# A two-helix binder on a nucleotidyltransferase: worked questions

The target surface covered here is a mixed one: a nonpolar strip, acidic side chains on one flank, and basic ones on the other. It belongs to a nucleotidyltransferase from Candidatus Woesearchaeota archaeon, and the sequence shown may be only one domain of it. The binder is a 65-residue miniprotein that lays two helices across this surface.

Target sequence: MKIKGKVVILDKILNNLDKLVIDFVNVLKRHTDYVLVSGYVAILFGRSRISEDIDILIPKIDEGNFKKLYKDLSKEFWCINEEEISELFELLQTKHSIRFARKKKVIPNIELKFADSLIDKETLKEKAKVKIRGVTLFISPIEIQIPYKLIVLGSEKDKEDALHLKEVFKGHVSEEKIKYYESLIKEYGK

Starting binder sequence: MTEEEKKEVRRLARQAKERLYVEFELGKQLGEARGDSEEEKEARDAEFIAKYKALSAIASALLNQ

On the target, W78, I80, V106 and I107 supply most of the nonpolar surface. E52, E82, E83 and E87 are acidic, while R99, K104 and K105 are basic. L91 adds a nonpolar patch on a helix. The binder's helix 1 reaches this surface through R10, R14, Y21, F24 and K28, and its helix 2 through D45, F48, I49, Y52 and S56.

All structures and binding outcomes below are computed, and none has been measured in a laboratory. Whether any of these designs really binds is unknown. Each mutant is compared with the running best, which is the starting design until a mutant is predicted to beat it.

## Around V106, I107 and E52

Binder residue A43 sits on helix 2 and has no steady contact with the target. Had the design carried A43R, would the binder have held onto the target more firmly?

No, the prediction is a hold about as firm as before, so the running best stays. R43 makes no steady contact either. A long, charged side chain that finds no partner on the target would be expected to change little.

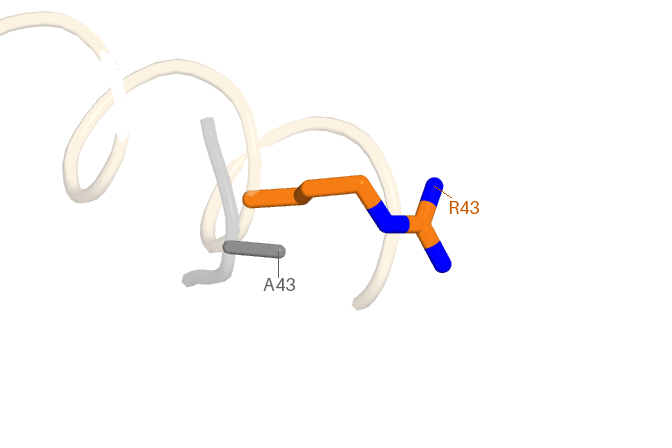
Close-up of A43R, with the old side chain in gray and the new one in orange; no target residue, which would be blue, is close enough to be drawn. Throughout, dashed lines are the polar contacts of just the one model drawn; some don't hold up in repeat predictions, and the text doesn't count them.

F24, on helix 1 of the binder, lays its aromatic ring against the target's V106 and I107. Is it true that F24S would leave binding to the target unaffected?

No, binding is predicted to drop a long way, and the change is not kept. The modelled complex becomes too uncertain for any contacts of S24 to be read. Serine is small and polar, so it probably cannot fill the space of a ring between two nonpolar residues.

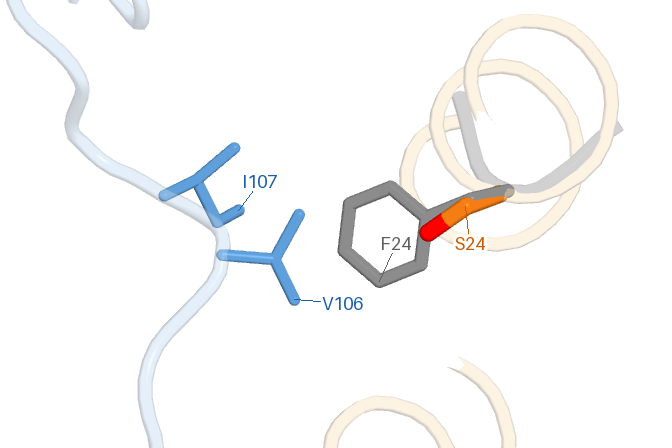
Close-up of F24S laid onto the earlier design's pose, with V106 and I107 of the target.

One turn further along helix 1, K28 forms a salt bridge with the target's E52 and also rests on E52 and I107. True or false: the K28H mutant would outperform the running best in binding the target.

True, it is predicted to outperform it, and H28 joins the running best. The histidine replaces the salt bridge with an H-bond to E52 and still packs against I107. Its ring may suit a site that is half acidic and half nonpolar, though the contacts alone do not show why it should beat lysine.

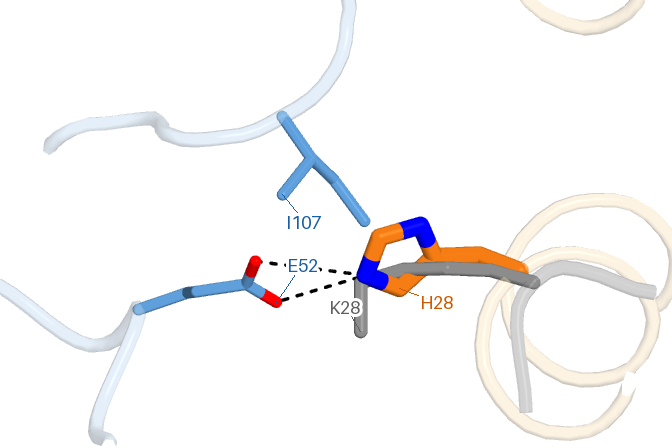
Close-up of K28H, with E52 and I107 of the target.

Y21 is near the middle of helix 1. Its ring packs against the target's I80, R99 and V106, and it has an H-bond to N109. How does Y21L look for binding?

Poor; binding is predicted to deteriorate greatly, and Y21 stays. L21 still touches I80 and R99 but loses V106 and the H-bond to N109. The binder's E25 gains a salt bridge with R99, while D45 loses its H-bond to the backbone of V106. Leucine is nonpolar but has neither a ring nor a polar group, which probably explains much of the loss.

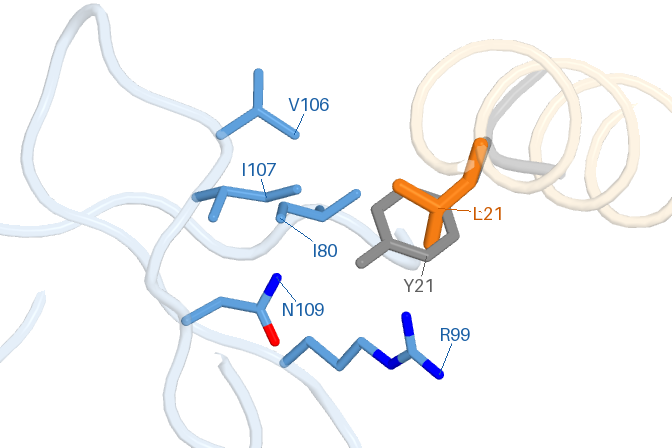
Close-up of Y21L, with I80, R99, V106, I107 and N109 of the target.

Back at position 28, the running best now has a histidine that H-bonds to E52 and packs on I107. Would H28I likely compromise the hold of the binder on the target?

Yes, it is predicted to compromise it, so H28 stays. I28 keeps the contact with I107 but has nothing polar to offer E52, a likely reason for the loss. Two contacts elsewhere also go: R14 with L91, and the H-bond from D45 to the backbone of V106.

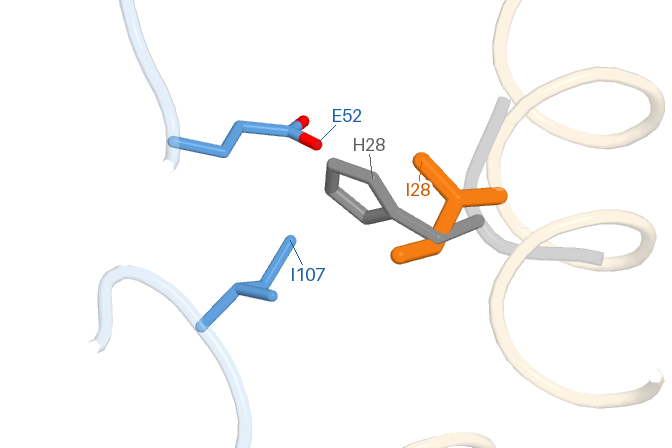
Close-up of H28I, with E52 and I107 of the target.

## Across I80 to the acidic flank

The next mutant makes two changes on helix 2, Y52H and S56H. Y52 packs on the target's W78, I80, N81 and E83 and H-bonds to the backbone of C79, I80 and E82. S56 H-bonds to E83. If the binder carried both changes, would its binding to the target get stronger?

No, binding is predicted to stay about the same, and neither change is kept. H52 retains only W78 and the H-bond to the backbone of I80. H56 keeps the H-bond to E83 and now packs on it too, and R14 gains a salt bridge with E82. Losses at one position may be offset by gains elsewhere, but the paired changes cannot be judged separately.

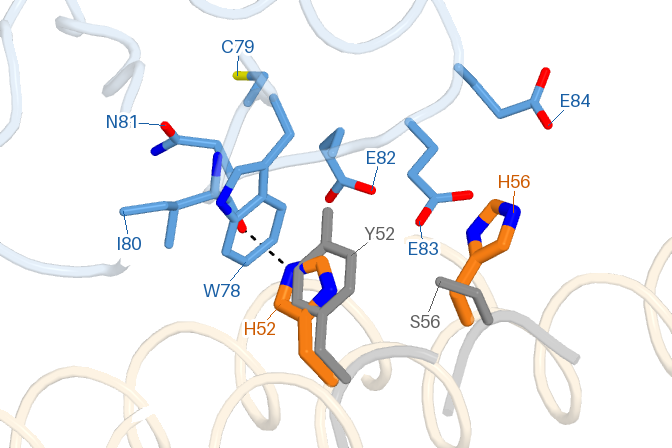
Close-up of Y52H and S56H, with W78, C79, I80, N81, E82, E83 and E84 of the target.

Y21 again, with its packing on I80, R99 and V106 and its H-bond to N109. Had the design carried Y21H, would the binder have held onto the target more firmly?

No, less firmly, according to the prediction, and the tyrosine stays. H21 still packs on I80 and R99 but loses V106 and N109, and R14 loses its contact with L91. Histidine is aromatic and polar, but smaller than tyrosine, so it may not reach as much of the site.

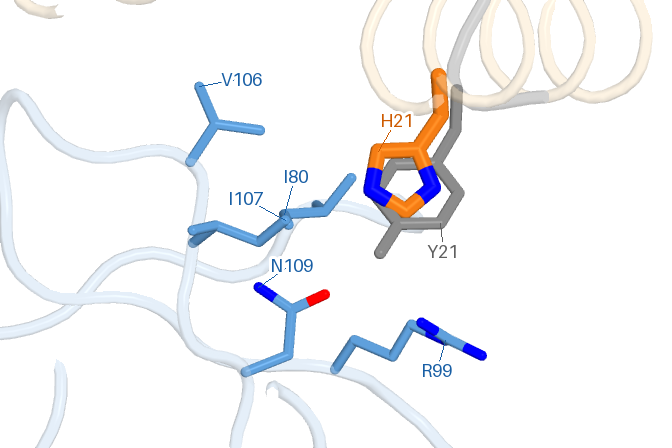
Close-up of Y21H, with I80, R99, V106, I107 and N109 of the target.

The same tyrosine can be cut down much further. Is it true that Y21S would leave binding to the target unaffected?

No, binding is predicted to drop sharply, and the running best is unchanged. The model gives no reliable placement from which to read new contacts. Serine keeps a hydroxyl but has no ring, so the nonpolar packing on I80 and V106 is probably what it cannot replace.

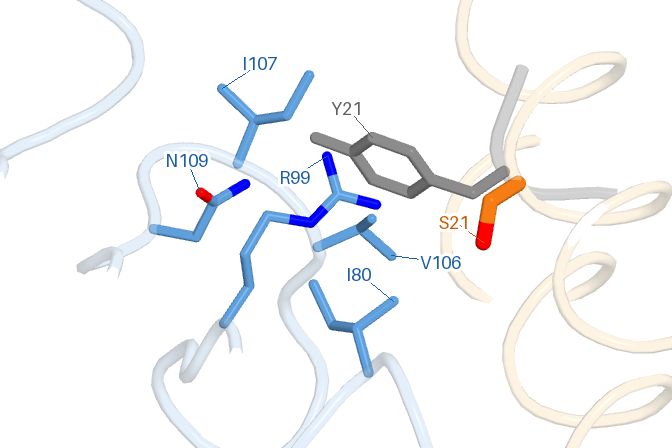
Close-up of Y21S, with I80, R99, V106, I107 and N109 of the target.

Lysine is long like tyrosine, but flexible and positively charged. True or false: the Y21K mutant would outperform the running best in binding the target.

False, it is predicted to underperform by a wide margin, and Y21 remains. Here too the modelled complex is too uncertain to show what K21 touches. A positive charge beside the target's R99, in a largely nonpolar site, is a likely problem.

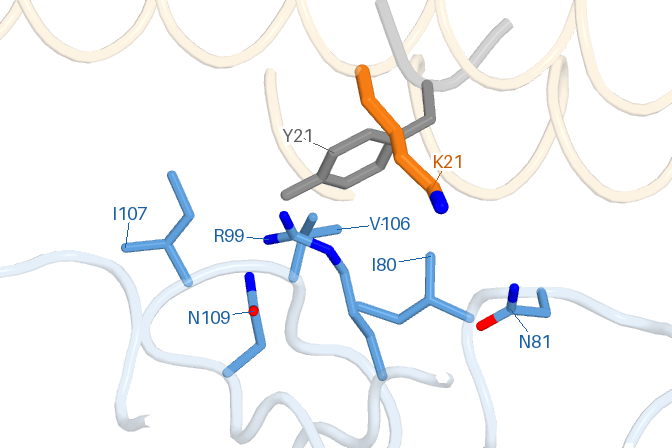
Close-up of Y21K, with I80, N81, R99, V106, I107 and N109 of the target.

Near the start of helix 1, R10 packs against the target's E87. How does R10M look for binding?

Unremarkable, with binding predicted to be about unchanged, so the arginine stays. M10 packs on E87 as well. Methionine is also long and flexible, which may be enough to keep a contact that showed no salt bridge to begin with.

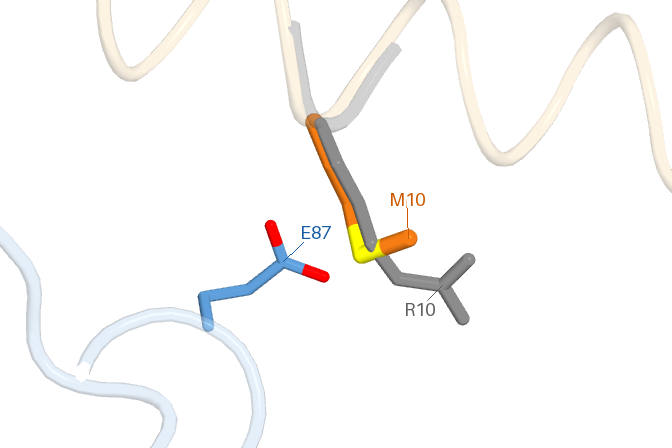
Close-up of R10M, with E87 of the target.

## From E52 to the lysines beside V106

Another double mutant pairs E25Y on helix 1 with S56N on helix 2. E25 has no steady contact with the target, while S56 H-bonds to E83. Would the two changes together likely compromise the hold of the binder on the target?

Unlikely; the hold is predicted to tighten, and both changes enter the running best. Y25 H-bonds to E52 and packs on I107. N56 keeps the H-bond to E83 and packs on it. R14 gains salt bridges with E82 and E90, while H28 loses its H-bond to E52. Replacing an acid near E52 with a neutral aromatic residue plausibly helps, but the shares of Y25 and N56 cannot be separated.

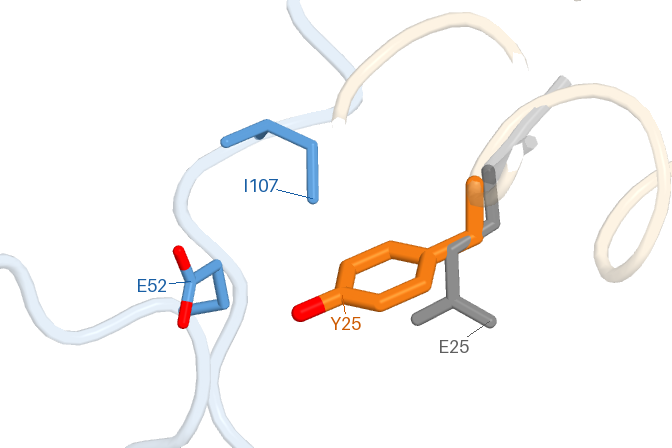
Close-up of E25Y, from the mutant that also carries S56N, with E52 and I107 of the target.

D45 sits on helix 2, where it packs on the target's K105 and V106 and H-bonds to the backbone of V106. If the binder carried D45I, would its binding to the target get stronger?

No, it is predicted to weaken instead, and D45 stays. I45 makes only slight contact with K104 and V106. H28 regains its H-bond to E52, but R14 loses its salt bridge with E82 and I49 its packing on V106. A nonpolar side chain next to two lysines is probably a poor match.

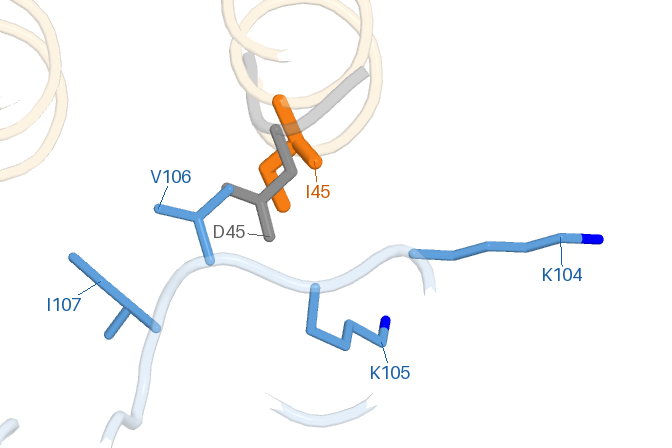
Close-up of D45I, with K104, K105, V106 and I107 of the target.

Arginine at the same position would be polar, but with the opposite charge to aspartate. Had the design carried D45R, would the binder have held onto the target more firmly?

No, less firmly, the prediction says, so the aspartate is kept. R45 is not short of contacts: it packs on K105 and V106 and H-bonds to the backbone of K104, and H28 regains its H-bond to E52. However, it also places a positive charge close to K105, and that repulsion is the likeliest cost.

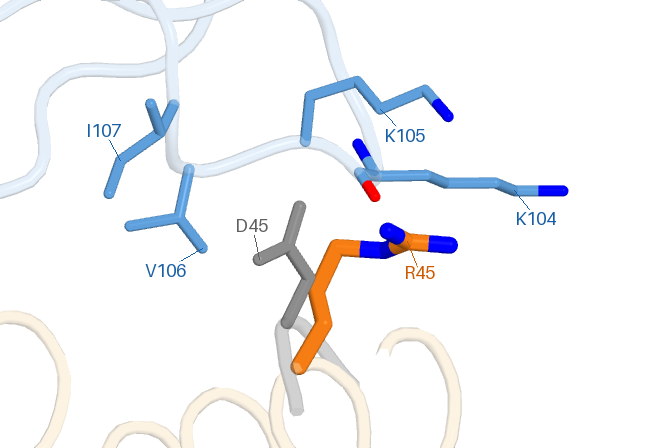
Close-up of D45R, with K104, K105, V106 and I107 of the target.

## Along helix 2 and back to L91

Y52 is still the original tyrosine, packed on W78, I80, N81 and E83 and H-bonded to the backbone of C79, I80 and E82. Is it true that Y52M would leave binding to the target unaffected?

No, binding is predicted to rise, and M52 joins the running best. The contacts do not explain this. M52 packs only on I80, F48 lets go of W78, and D45 loses both K105 and its H-bond to the backbone of V106. The one gain is an H-bond from H28 to E52. Methionine does suit a nonpolar neighbor such as I80, but that hardly accounts for the whole result.

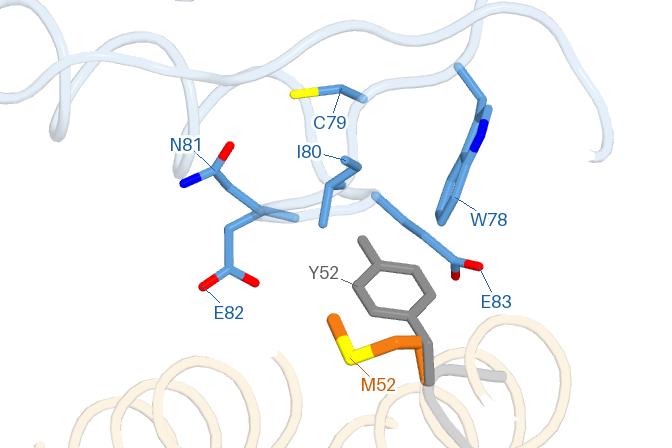
Close-up of Y52M, with W78, C79, I80, N81, E82 and E83 of the target.

On helix 1, R14 now packs on the target's L91. True or false: the R14W mutant would outperform the running best in binding the target.

False, it is predicted to underperform, and R14 stays. W14 touches both L91 and H96, and E18 gains a salt bridge with R99. Yet Y21 loses its packing on I80 and V106, and N56 loses its H-bond to E83. The bulk of tryptophan may gain contact locally while disturbing better contacts nearby.

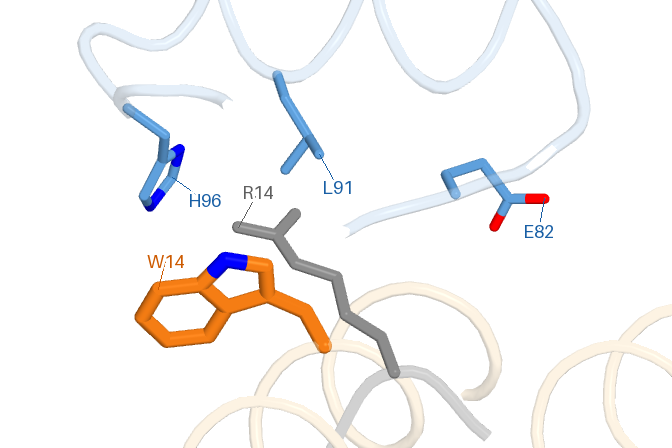
Close-up of R14W, with E82, L91 and H96 of the target.

A50, on helix 2, has no steady contact with the target. How does A50G look for binding?

Unremarkable, with binding predicted to be about the same, and the alanine stays. G50 has no steady contact either. Removing a small side chain that touches nothing on the target would be expected to matter little at the interface.

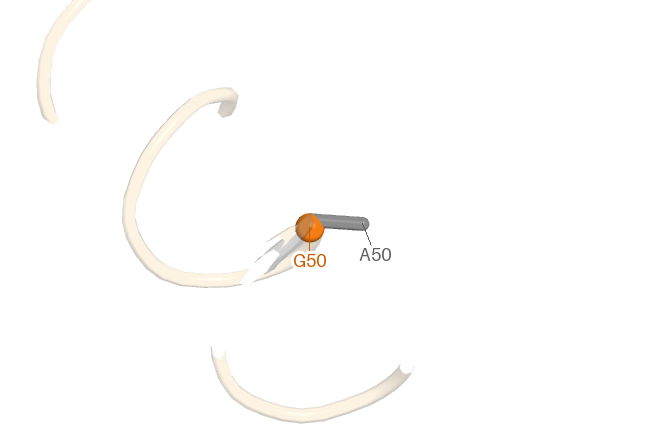
Close-up of A50G; no target residue is close enough to be drawn.

In the running best, D45 packs on V106 but no longer H-bonds to its backbone. Would D45S likely compromise the hold of the binder on the target?

Unlikely; the hold is predicted to stay about the same, and the aspartate remains. S45 only grazes V106, and Y21 loses its packing there. Serine is small, polar and uncharged, so it probably avoids a clash with the lysines, and D45 had little contact left to lose.

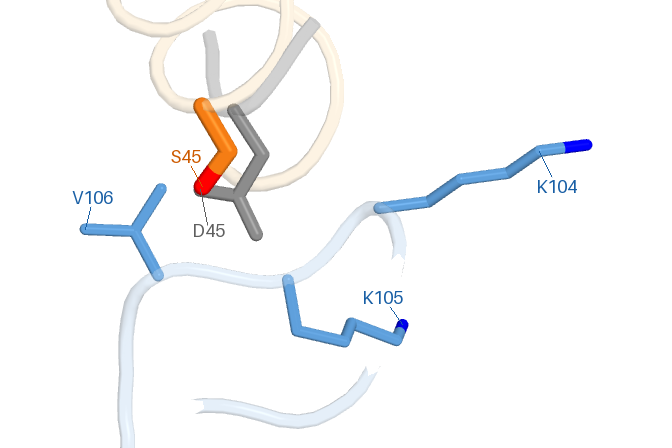
Close-up of D45S, with K104, K105 and V106 of the target.

## The whole interface

The best design overall is the starting sequence with K28H, E25Y, S56N and Y52M. It is predicted to bind far better than the start.

Final binder sequence: MTEEEKKEVRRLARQAKERLYVEFYLGHQLGEARGDSEEEKEARDAEFIAKMKALNAIASALLNQ

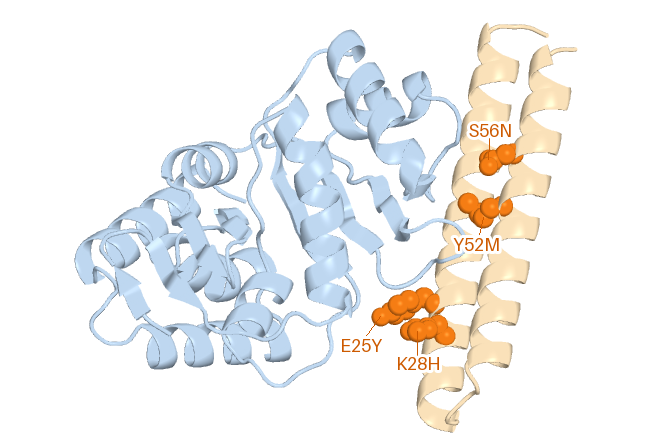
The whole final complex, with the target in pale blue, the binder in pale orange, and the side chains that differ from the start as orange spheres.

## What this target wants from a binder

The predictions favor an aromatic core on helix 1. Position 21 needs tyrosine's combination of a large ring and a polar group: leucine, serine and lysine all cost a great deal, and histidine costs less but still loses. Position 24 needs nonpolar bulk against V106 and I107, as the one change tried there, to serine, suggests.

Around E52 and I107, the predictions favor side chains that can meet an acid and a nonpolar surface at once. Histidine at 28 does better than lysine or isoleucine. Tyrosine at 25 appears to fit the same rule, though it was tried only alongside N56. That asparagine keeps the H-bond to E83, but its own worth is likewise unsettled.

On helix 2, position 52 favors methionine over tyrosine, a useful warning that a longer list of contacts need not mean stronger predicted binding. Position 45, beside K104 and K105, is best left small and polar: aspartate and serine come out level, while isoleucine and arginine lose. F48 and I49 also pack on the nonpolar strip in the final model, but neither was varied.

At the edges, R14 is better kept than swapped for a bulky tryptophan, while position 10 tolerates arginine or methionine beside E87. Positions 43 and 50 face no steady partner, and changes there are predicted to do little. Above all, the predictions advise against small polar or positively charged side chains in the tyrosine's place near R99, and against added positive charge beside the lysines.